The target is a catechol 2,3-dioxygenase-like lactoylglutathione lyase family enzyme from Chitinophaga.

Target sequence: MKLNHANLPVPDVPALRDFFVQYFHFTVLAAPAPDKFVVLRDDAGFILNLMQAKESPEESGYPRNFHIGFFVDTPEQVRAQYAALNAAGIRTGDMEELRRGGFSSVTFYCHAPGGLLVEVSSQS

Starting nanobody (VHH), numbered sequentially like the target: QVQLVESGGGLVQPGGSLRLSCVASGFISSPHDMNWFRQAPGKEREFVAGVTRTGVYTYYADSVKGRFTVSRDDAKNTVYLQMNSLKPEDTGVYYCKRNGKFGEPPLWGQGTQVTVSS

Predicted complex (target, then binder):
Amino acid sequence: MKLNHANLPVPDVPALRDFFVQYFHFTVLAAPAPDKFVVLRDDAGFILNLMQAKESPEESGYPRNFHIGFFVDTPEQVRAQYAALNAAGIRTGDMEELRRGGFSSVTFYCHAPGGLLVEVSSQS
Amino acid sequence: QVQLVESGGGLVQPGGSLRLSCVASGFISSPHDMNWFRQAPGKEREFVAGVTRTGVYTYYADSVKGRFTVSRDDAKNTVYLQMNSLKPEDTGVYYCKRNGKFGEPPLWGQGTQVTVSS
């Protein structure tokens, strides 16, 4: 078995739908309640459900350091995504490049609508 | 508290050049990734160029590739935008933006006006 879906409570379903469709190549598989519940699918078949949170969280709505992540194949893909998100005015942290003991990584985080942190990383 | 101050804007004829500076004032413990944006009257702010905190990776909007160069001098806490072969459509207020570390908000400068007109 493999982890192949998640249900994510969010404060603004249309905003997160548009964010993932526009910047992370998700498609809308179903929208039973477009303002409250949508089903997204990525190119690999992973299912991400966005569900309206029952109550608005007081802050980000997530525990400190909660995030979801995308591993991509190459550092150039990380850099391309970083450039695209910054060009769109999406808040990102600094891009970190690390090289230790024959391993390397290129990683950044961005802020999706509603305070969700999203990691983009290439490990090699 | 860190502030970003842009300078070097002005009036220039088409085909001319300008060099913008973005100086960070206050205590700077480490460098950050930096971007340039611009905004023409009545339009949305648009991306121009960016440089990573190491200076190794730079990236540009298609409309400015080959004409603009972003660079940094960390000894002076300054990021530059060299603008060559300026066109009237490059007119606008130019802002620098500093990204932050994980969990930190970005920082914006107040902008410097660039006008390209004959």
């Amino acid at each position: 078995m493999k982890l192949n879906h998640a249900n994510l409570p969010v404060p603004d379903v249309p905003a997160l739908r548009d964010f993932f469709v526009q910047y992370f190549h998700f498609t809308v598989l179903a929208a039973p309640a477009p303002d409250k519940f949508v089903v997204l699918r990525d190119d690999a078949g992973f299912i991400l459900n966005l569900m309206q949170a029952k109550e608005s969280p007081e802050e980000s709505g997530y525990p400190r350091n909660f995030h979801i992540g995308f591993f991509v194949d190459t550092p150039e893909q990380v850099r391309a995504q970083y450039a695209a998100l910054n060009a769109a005015g999406i808040r990102t942290g600094d891009m970190e490049e690390l090289r230790r003991g024959g391993f390397s990584s290129v990683t950044f985080y961005c802020h999706a609508p509603g305070g969700l942190l999203v990691e983009v990383s290439s490990q090699s | 508290q860190v502030q970003l101050v842009e300078s070097g804007g002005g009036l220039v004829q088409p085909g001319g050049s300008l060099r913008l500076s973005c100086v960070a004032s206050g205590f700077i413990s480490s460098p950050h990734d930096m971007n340039w944006f611009r905004q023409a009257p009545g339009k949305e702010r648009e991306f121009v160029a960016g440089v990573t905190r190491t200076g190794v990776y730079t990236y540009y909007a298609d409309s400015v590739k080959g004409r603009f160069t972003v660079s940094r001098d960390d000894a002076k806490n300054t990021v530059y935008l060299q603008m060559n072969s300026l066109k009237p459509e490059d007119t606008g207020v130019y802002y620098c933006k500093r990204n932050g570390k994980f969990g930190e908000p970005p920082l914006w400068g107040q902008g410097t006006q660039v006008t390209v007109s004959s």

All structures and binding outcomes here are computed predictions, not laboratory measurements.

The first candidate makes the swaps Arg53His/Tyr57Asn in the binder's CDR2. In the starting template, Arg53 lies against target Asp94 and forms a salt bridge with target Glu96, while Tyr57 rests on target Arg79. Predicted affinity is about the same, so the template stays. His53 packs against Glu96 and hydrogen-bonds to it, binder Lys101 gains salt bridges to Asp94 and Glu96, and Asn57 only grazes the target. Both swaps may be neutral, or a gain may cancel a loss.

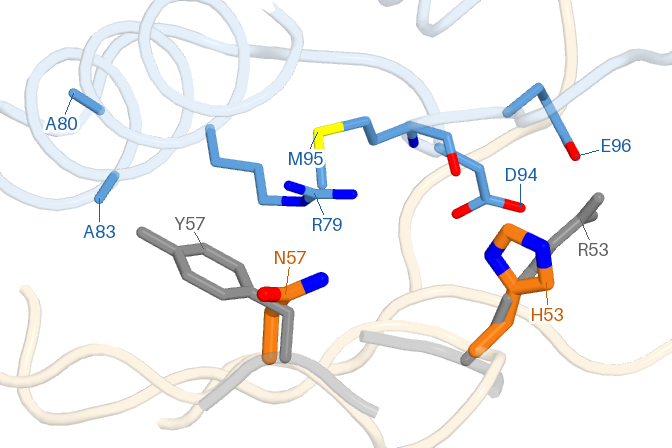
Arg53His/Tyr57Asn near target Arg79, Asp94, Met95 and Glu96, with old side chains in gray, new ones in orange and target residues in blue. Throughout, dashed lines are the polar contacts of just the one model drawn; the text follows the consensus of the predictions, so the two can differ.

Tyr59Phe/Asn99Thr alters CDR2 and CDR3 together. Binder Tyr59 sits against Tyr82 and Ala83 on a target helix, and binder Asn99 hydrogen-bonds to target Tyr82, Asn86 and Thr92. This candidate is predicted to bind worse and is dropped. Its pose is too uncertain to show new contacts. Threonine may be unable to reproduce the amide's hydrogen bonds, but the lost tyrosine hydroxyl could also matter.

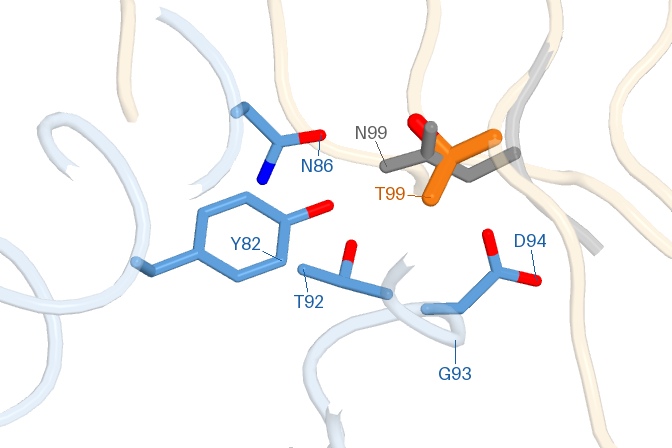
Asn99Thr, overlaid on the template's pose, near target Tyr82, Asn86 and Thr92.

Arg53His alone replaces the arginine that touches target Asp94 and pairs with Glu96. Predicted affinity is higher, and the candidate becomes the template. His53 again packs and hydrogen-bonds with Glu96, while binder Lys101 settles against Asp94 and forms salt bridges with both acids. The smaller histidine may help partly by making room for that lysine. The comparison also suggests that Tyr57Asn cancelled this gain in the first candidate.

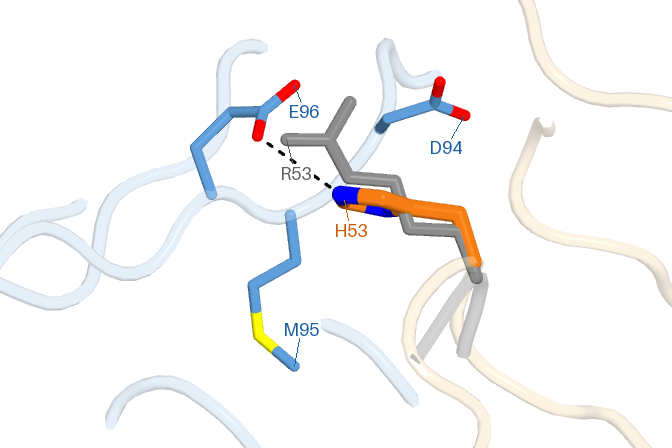
Arg53His beside target Asp94, Met95 and Glu96.

Tyr57Phe removes the hydroxyl from the binder ring that rests on target Arg79. The swap is predicted to be advantageous and is carried forward. Phe57 keeps that contact and also reaches target Ala83 and Met95. A nonpolar ring probably fits this patch, including the hydrocarbon stem of the arginine, better than tyrosine or the small, polar asparagine does.

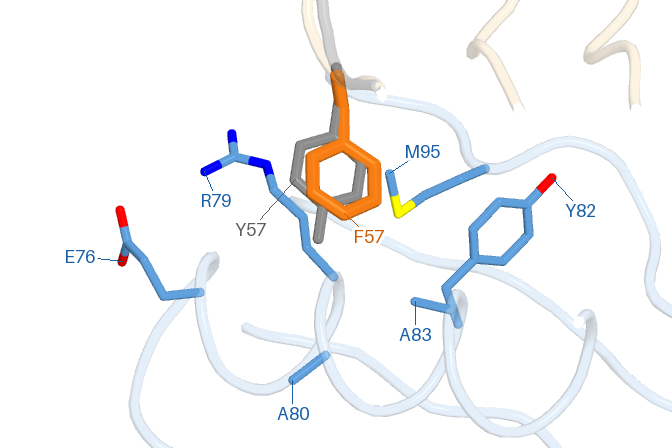
Tyr57Phe among target Arg79, Tyr82, Ala83 and Met95.

In Thr54Ser/Lys101Arg, the binder's CDR2 threonine has no lasting target contact, whereas its CDR3 lysine lies against target Asp94 and pairs with both Asp94 and Glu96. The candidate is predicted to bind far more weakly and is discarded. Ser54 finds no steady partner, and Arg101 merely brushes Asp94. The lost lysine contacts are a plausible cause, although this pair cannot separate the two swaps.

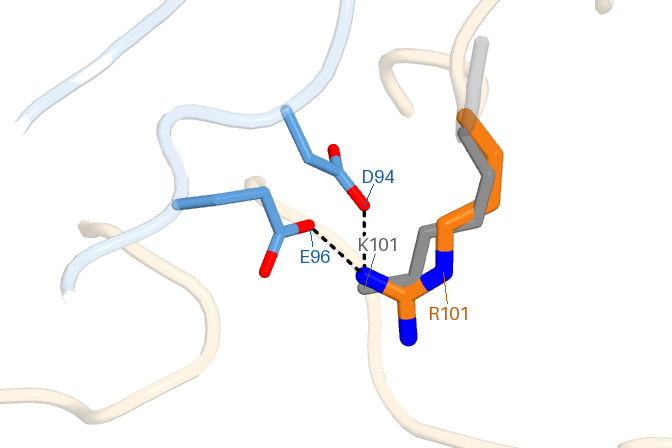
Lys101Arg near target Asp94 and Glu96.

Gly100Tyr adds a large side chain in CDR3, where the glycine's backbone hydrogen-bonds to the backbone of target Asp94. Predicted affinity is much lower, so glycine stays. Tyr100 lies along target Arg91, Thr92, Gly93 and His111 and hydrogen-bonds to that histidine. However, binder His32 loses its hydrogen bond and packing with Asp94, and binder Lys101 no longer packs there. The ring probably disturbs the close fit around Asp94, at a cost its own contacts cannot repay.

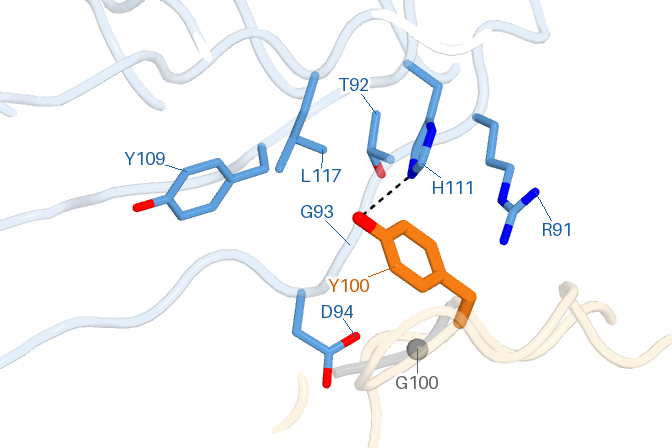
Gly100Tyr with target Arg91, Thr92, Gly93, Asp94 and His111.

Lys101Arg by itself exchanges the binder lysine that packs against target Asp94 and bridges to Asp94 and Glu96. It is predicted to be severely damaging and is not kept. Arg101 retains the salt bridges here but loses the packing. Its broad guanidinium group may fit less well, though the contacts do not fully explain so large a drop.

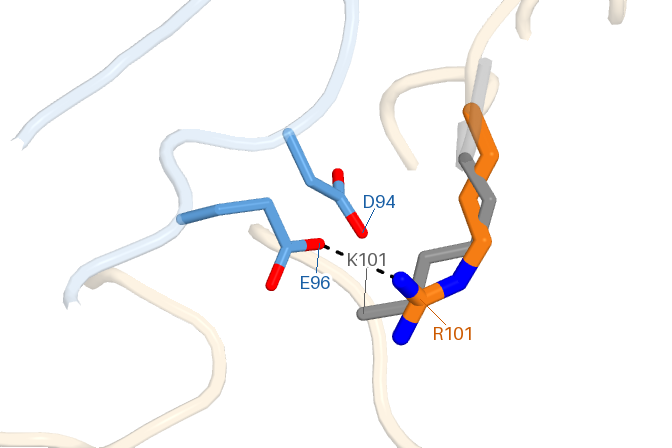
The single swap Lys101Arg beside target Asp94 and Glu96.

Val56Ser/Phe102Val changes a CDR2 valine with no persistent target contact and a CDR3 phenylalanine that lies against target Asn65, Tyr109 and Leu117. The candidate is predicted to bind more tightly, and both swaps enter the template. Ser56 hydrogen-bonds to target Glu97, and Val102 still meets Tyr109 and Leu117. Binder Gly100 gains a further backbone hydrogen bond to target Asp94, while binder Lys101 gives up its packing and salt bridges. The new hydrogen bonds may outweigh that loss, but neither swap can be credited separately.

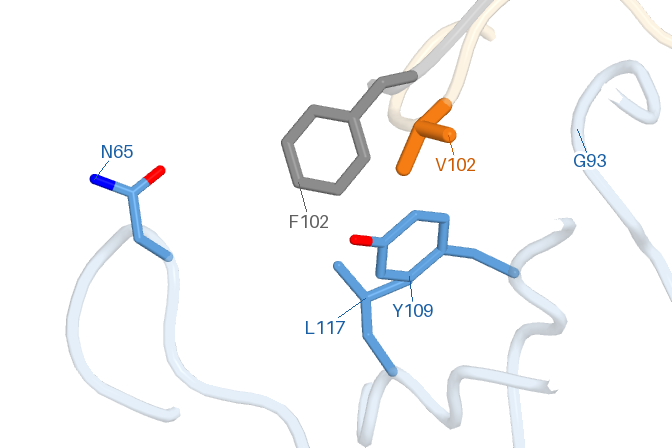
Phe102Val near target Asn65, Tyr109 and Leu117.

Pro31Arg/Asn99Ser replaces a CDR1 proline that skims target Asp94 and the asparagine that bonds to target Tyr82, Asn86 and Thr92. Predicted affinity is far lower, and the template is unchanged. No reliable pose emerges. Serine may be too short to serve the asparagine's partners, although replacing a rigid proline could also unsettle CDR1.

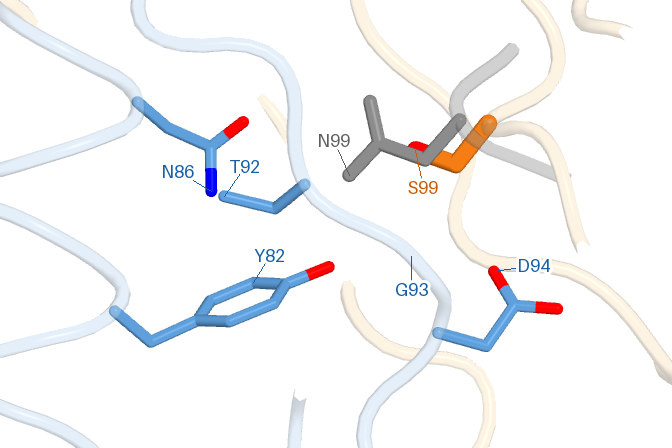
Asn99Ser near target Tyr82, Asn86 and Thr92.

His53Lys puts a flexible, positive side chain in place of the binder histidine that packs and hydrogen-bonds with target Glu96. The swap is predicted to be tolerated, without a clear gain, so His53 stays. Lys53 touches target Asp94 and forms a salt bridge with Glu96, as the original arginine did. With binder Lys101 no longer paired to these acids, either way of engaging Glu96 seems to serve.

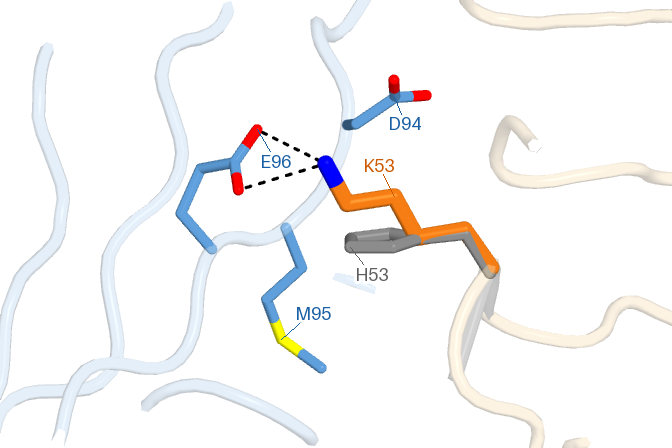
His53Lys beside target Asp94, Met95 and Glu96.

Asn99Tyr changes only the binder amide that links target Tyr82, Asn86 and Thr92. This candidate is predicted to bind much worse and is set aside. It cannot be placed on the target with confidence. Here the loss belongs to position 99 alone. Together with the candidates carrying threonine and serine, it suggests that the site needs asparagine's size and its ability to both donate and accept hydrogen bonds.

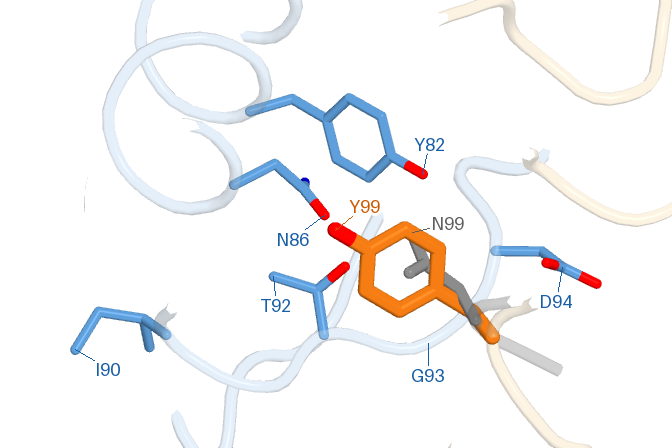
Asn99Tyr, overlaid on the template's pose, among target Tyr82, Asn86, Ile90 and Thr92.

Ser30Glu introduces a negative charge at a CDR1 position with no stable target contact. Predicted affinity hardly moves, and serine is retained. Glu30 also lacks a steady partner, probably because it faces solvent.

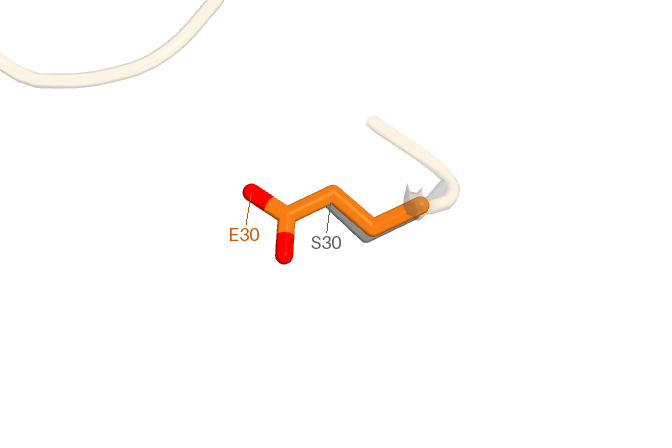
Ser30Glu, with no target residue near enough to be drawn.

Thr52Ile makes a CDR2 residue larger and nonpolar where it lightly touches target Tyr82 and Met95. The candidate is predicted to bind about as well as the template, which stands. Ile52 packs against both residues, and binder Asn35 gains a hydrogen bond to target Asn86. Meanwhile binder His53 leaves target Glu96 to bond with the Met95 backbone. The gains and losses appear to balance.

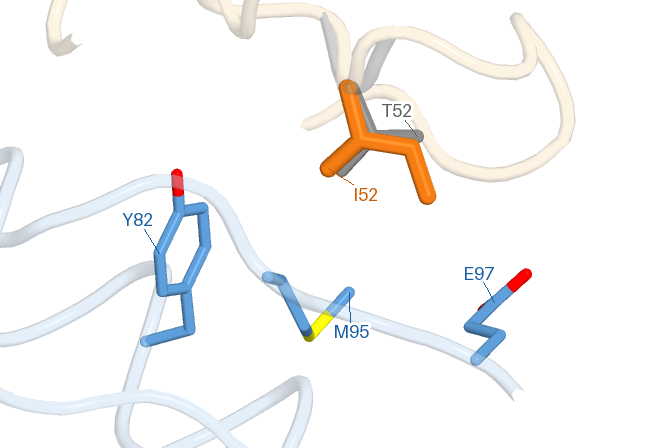
Thr52Ile near target Tyr82, Met95 and Glu97.

Thr52Asn/Ser56Leu replaces the same threonine, at the edge of target Tyr82 and Met95, along with the serine that hydrogen-bonds to target Glu97. The pair is predicted to be strongly damaging and is dropped. The modelled pose is unreliable. Leucine's side chain cannot bond to Glu97, but neither could the earlier valine's, so added bulk or the polar Asn52 may also contribute.

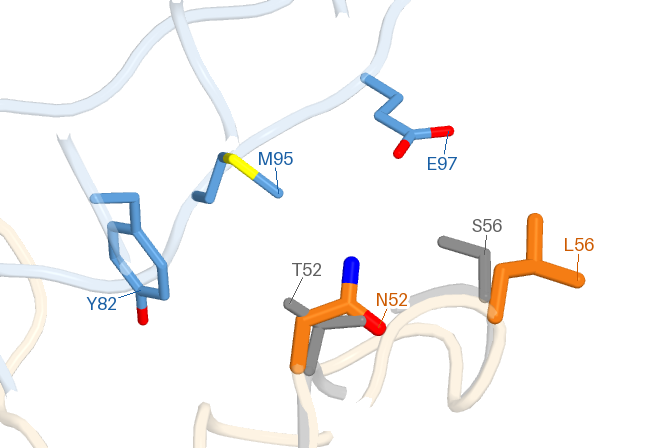
Thr52Asn/Ser56Leu, overlaid on the template's pose, near target Tyr82, Met95 and Glu97.

Lys101Arg is now made in a template whose lysine only grazes target Gly93 and Asp94. Predicted affinity is essentially unchanged, and lysine stays. Arg101 makes the same faint contacts. The swap is probably costly only when the lysine is closely engaged, which shows how an outcome can depend on the template.

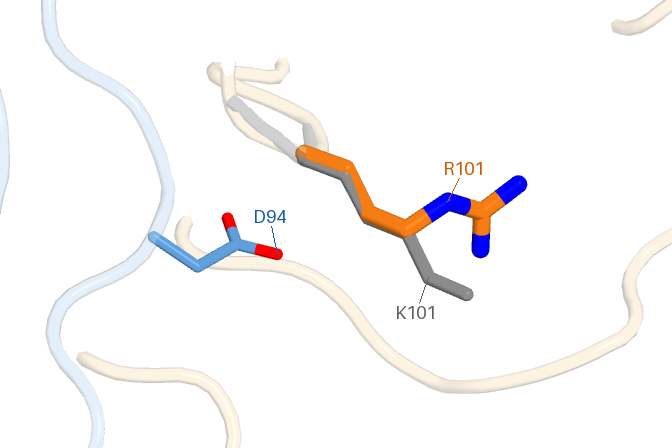
Lys101Arg beside target Asp94.

The best design carries Arg53His/Val56Ser/Tyr57Phe/Phe102Val. It is predicted to bind far better than the starting nanobody, and its interface is modelled with confidence.

Final sequence: QVQLVESGGGLVQPGGSLRLSCVASGFISSPHDMNWFRQAPGKEREFVAGVTHTGSFTYYADSVKGRFTVSRDDAKNTVYLQMNSLKPEDTGVYYCKRNGKVGEPPLWGQGTQVTVSS

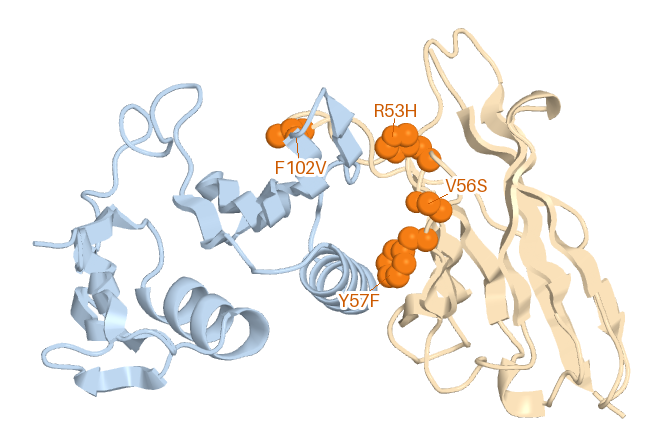
The whole final complex, with the target in pale blue, the binder in pale orange and the side chains that differ from the start as orange spheres.

The predictions favor a binder with a closely fitted polar center. Binder Asn99 links target Tyr82, Asn86 and Thr92, and binder Gly100 lies backbone to backbone with target Asp94. Binder His32 and Asp33, which no candidate varies, also engage Asp94. Along the target's acidic strand, the predictions favor histidine or lysine at binder position 53 to meet Glu96. They also favor a small hydrogen-bonding serine at 56, facing target Glu97, in combination with a compact, nonpolar valine at 102 against target Tyr109 and Leu117. The target helix is covered by aromatic rings, with phenylalanine preferred at binder position 57 and Tyr59 alongside.

The changes to avoid, by these predictions, are replacing binder Asn99, putting a bulky residue at 100, trading the ring at 57 for a small polar group, combining Asn52 with Leu56, and substituting arginine for Lys101 when that lysine is paired with the target's acids.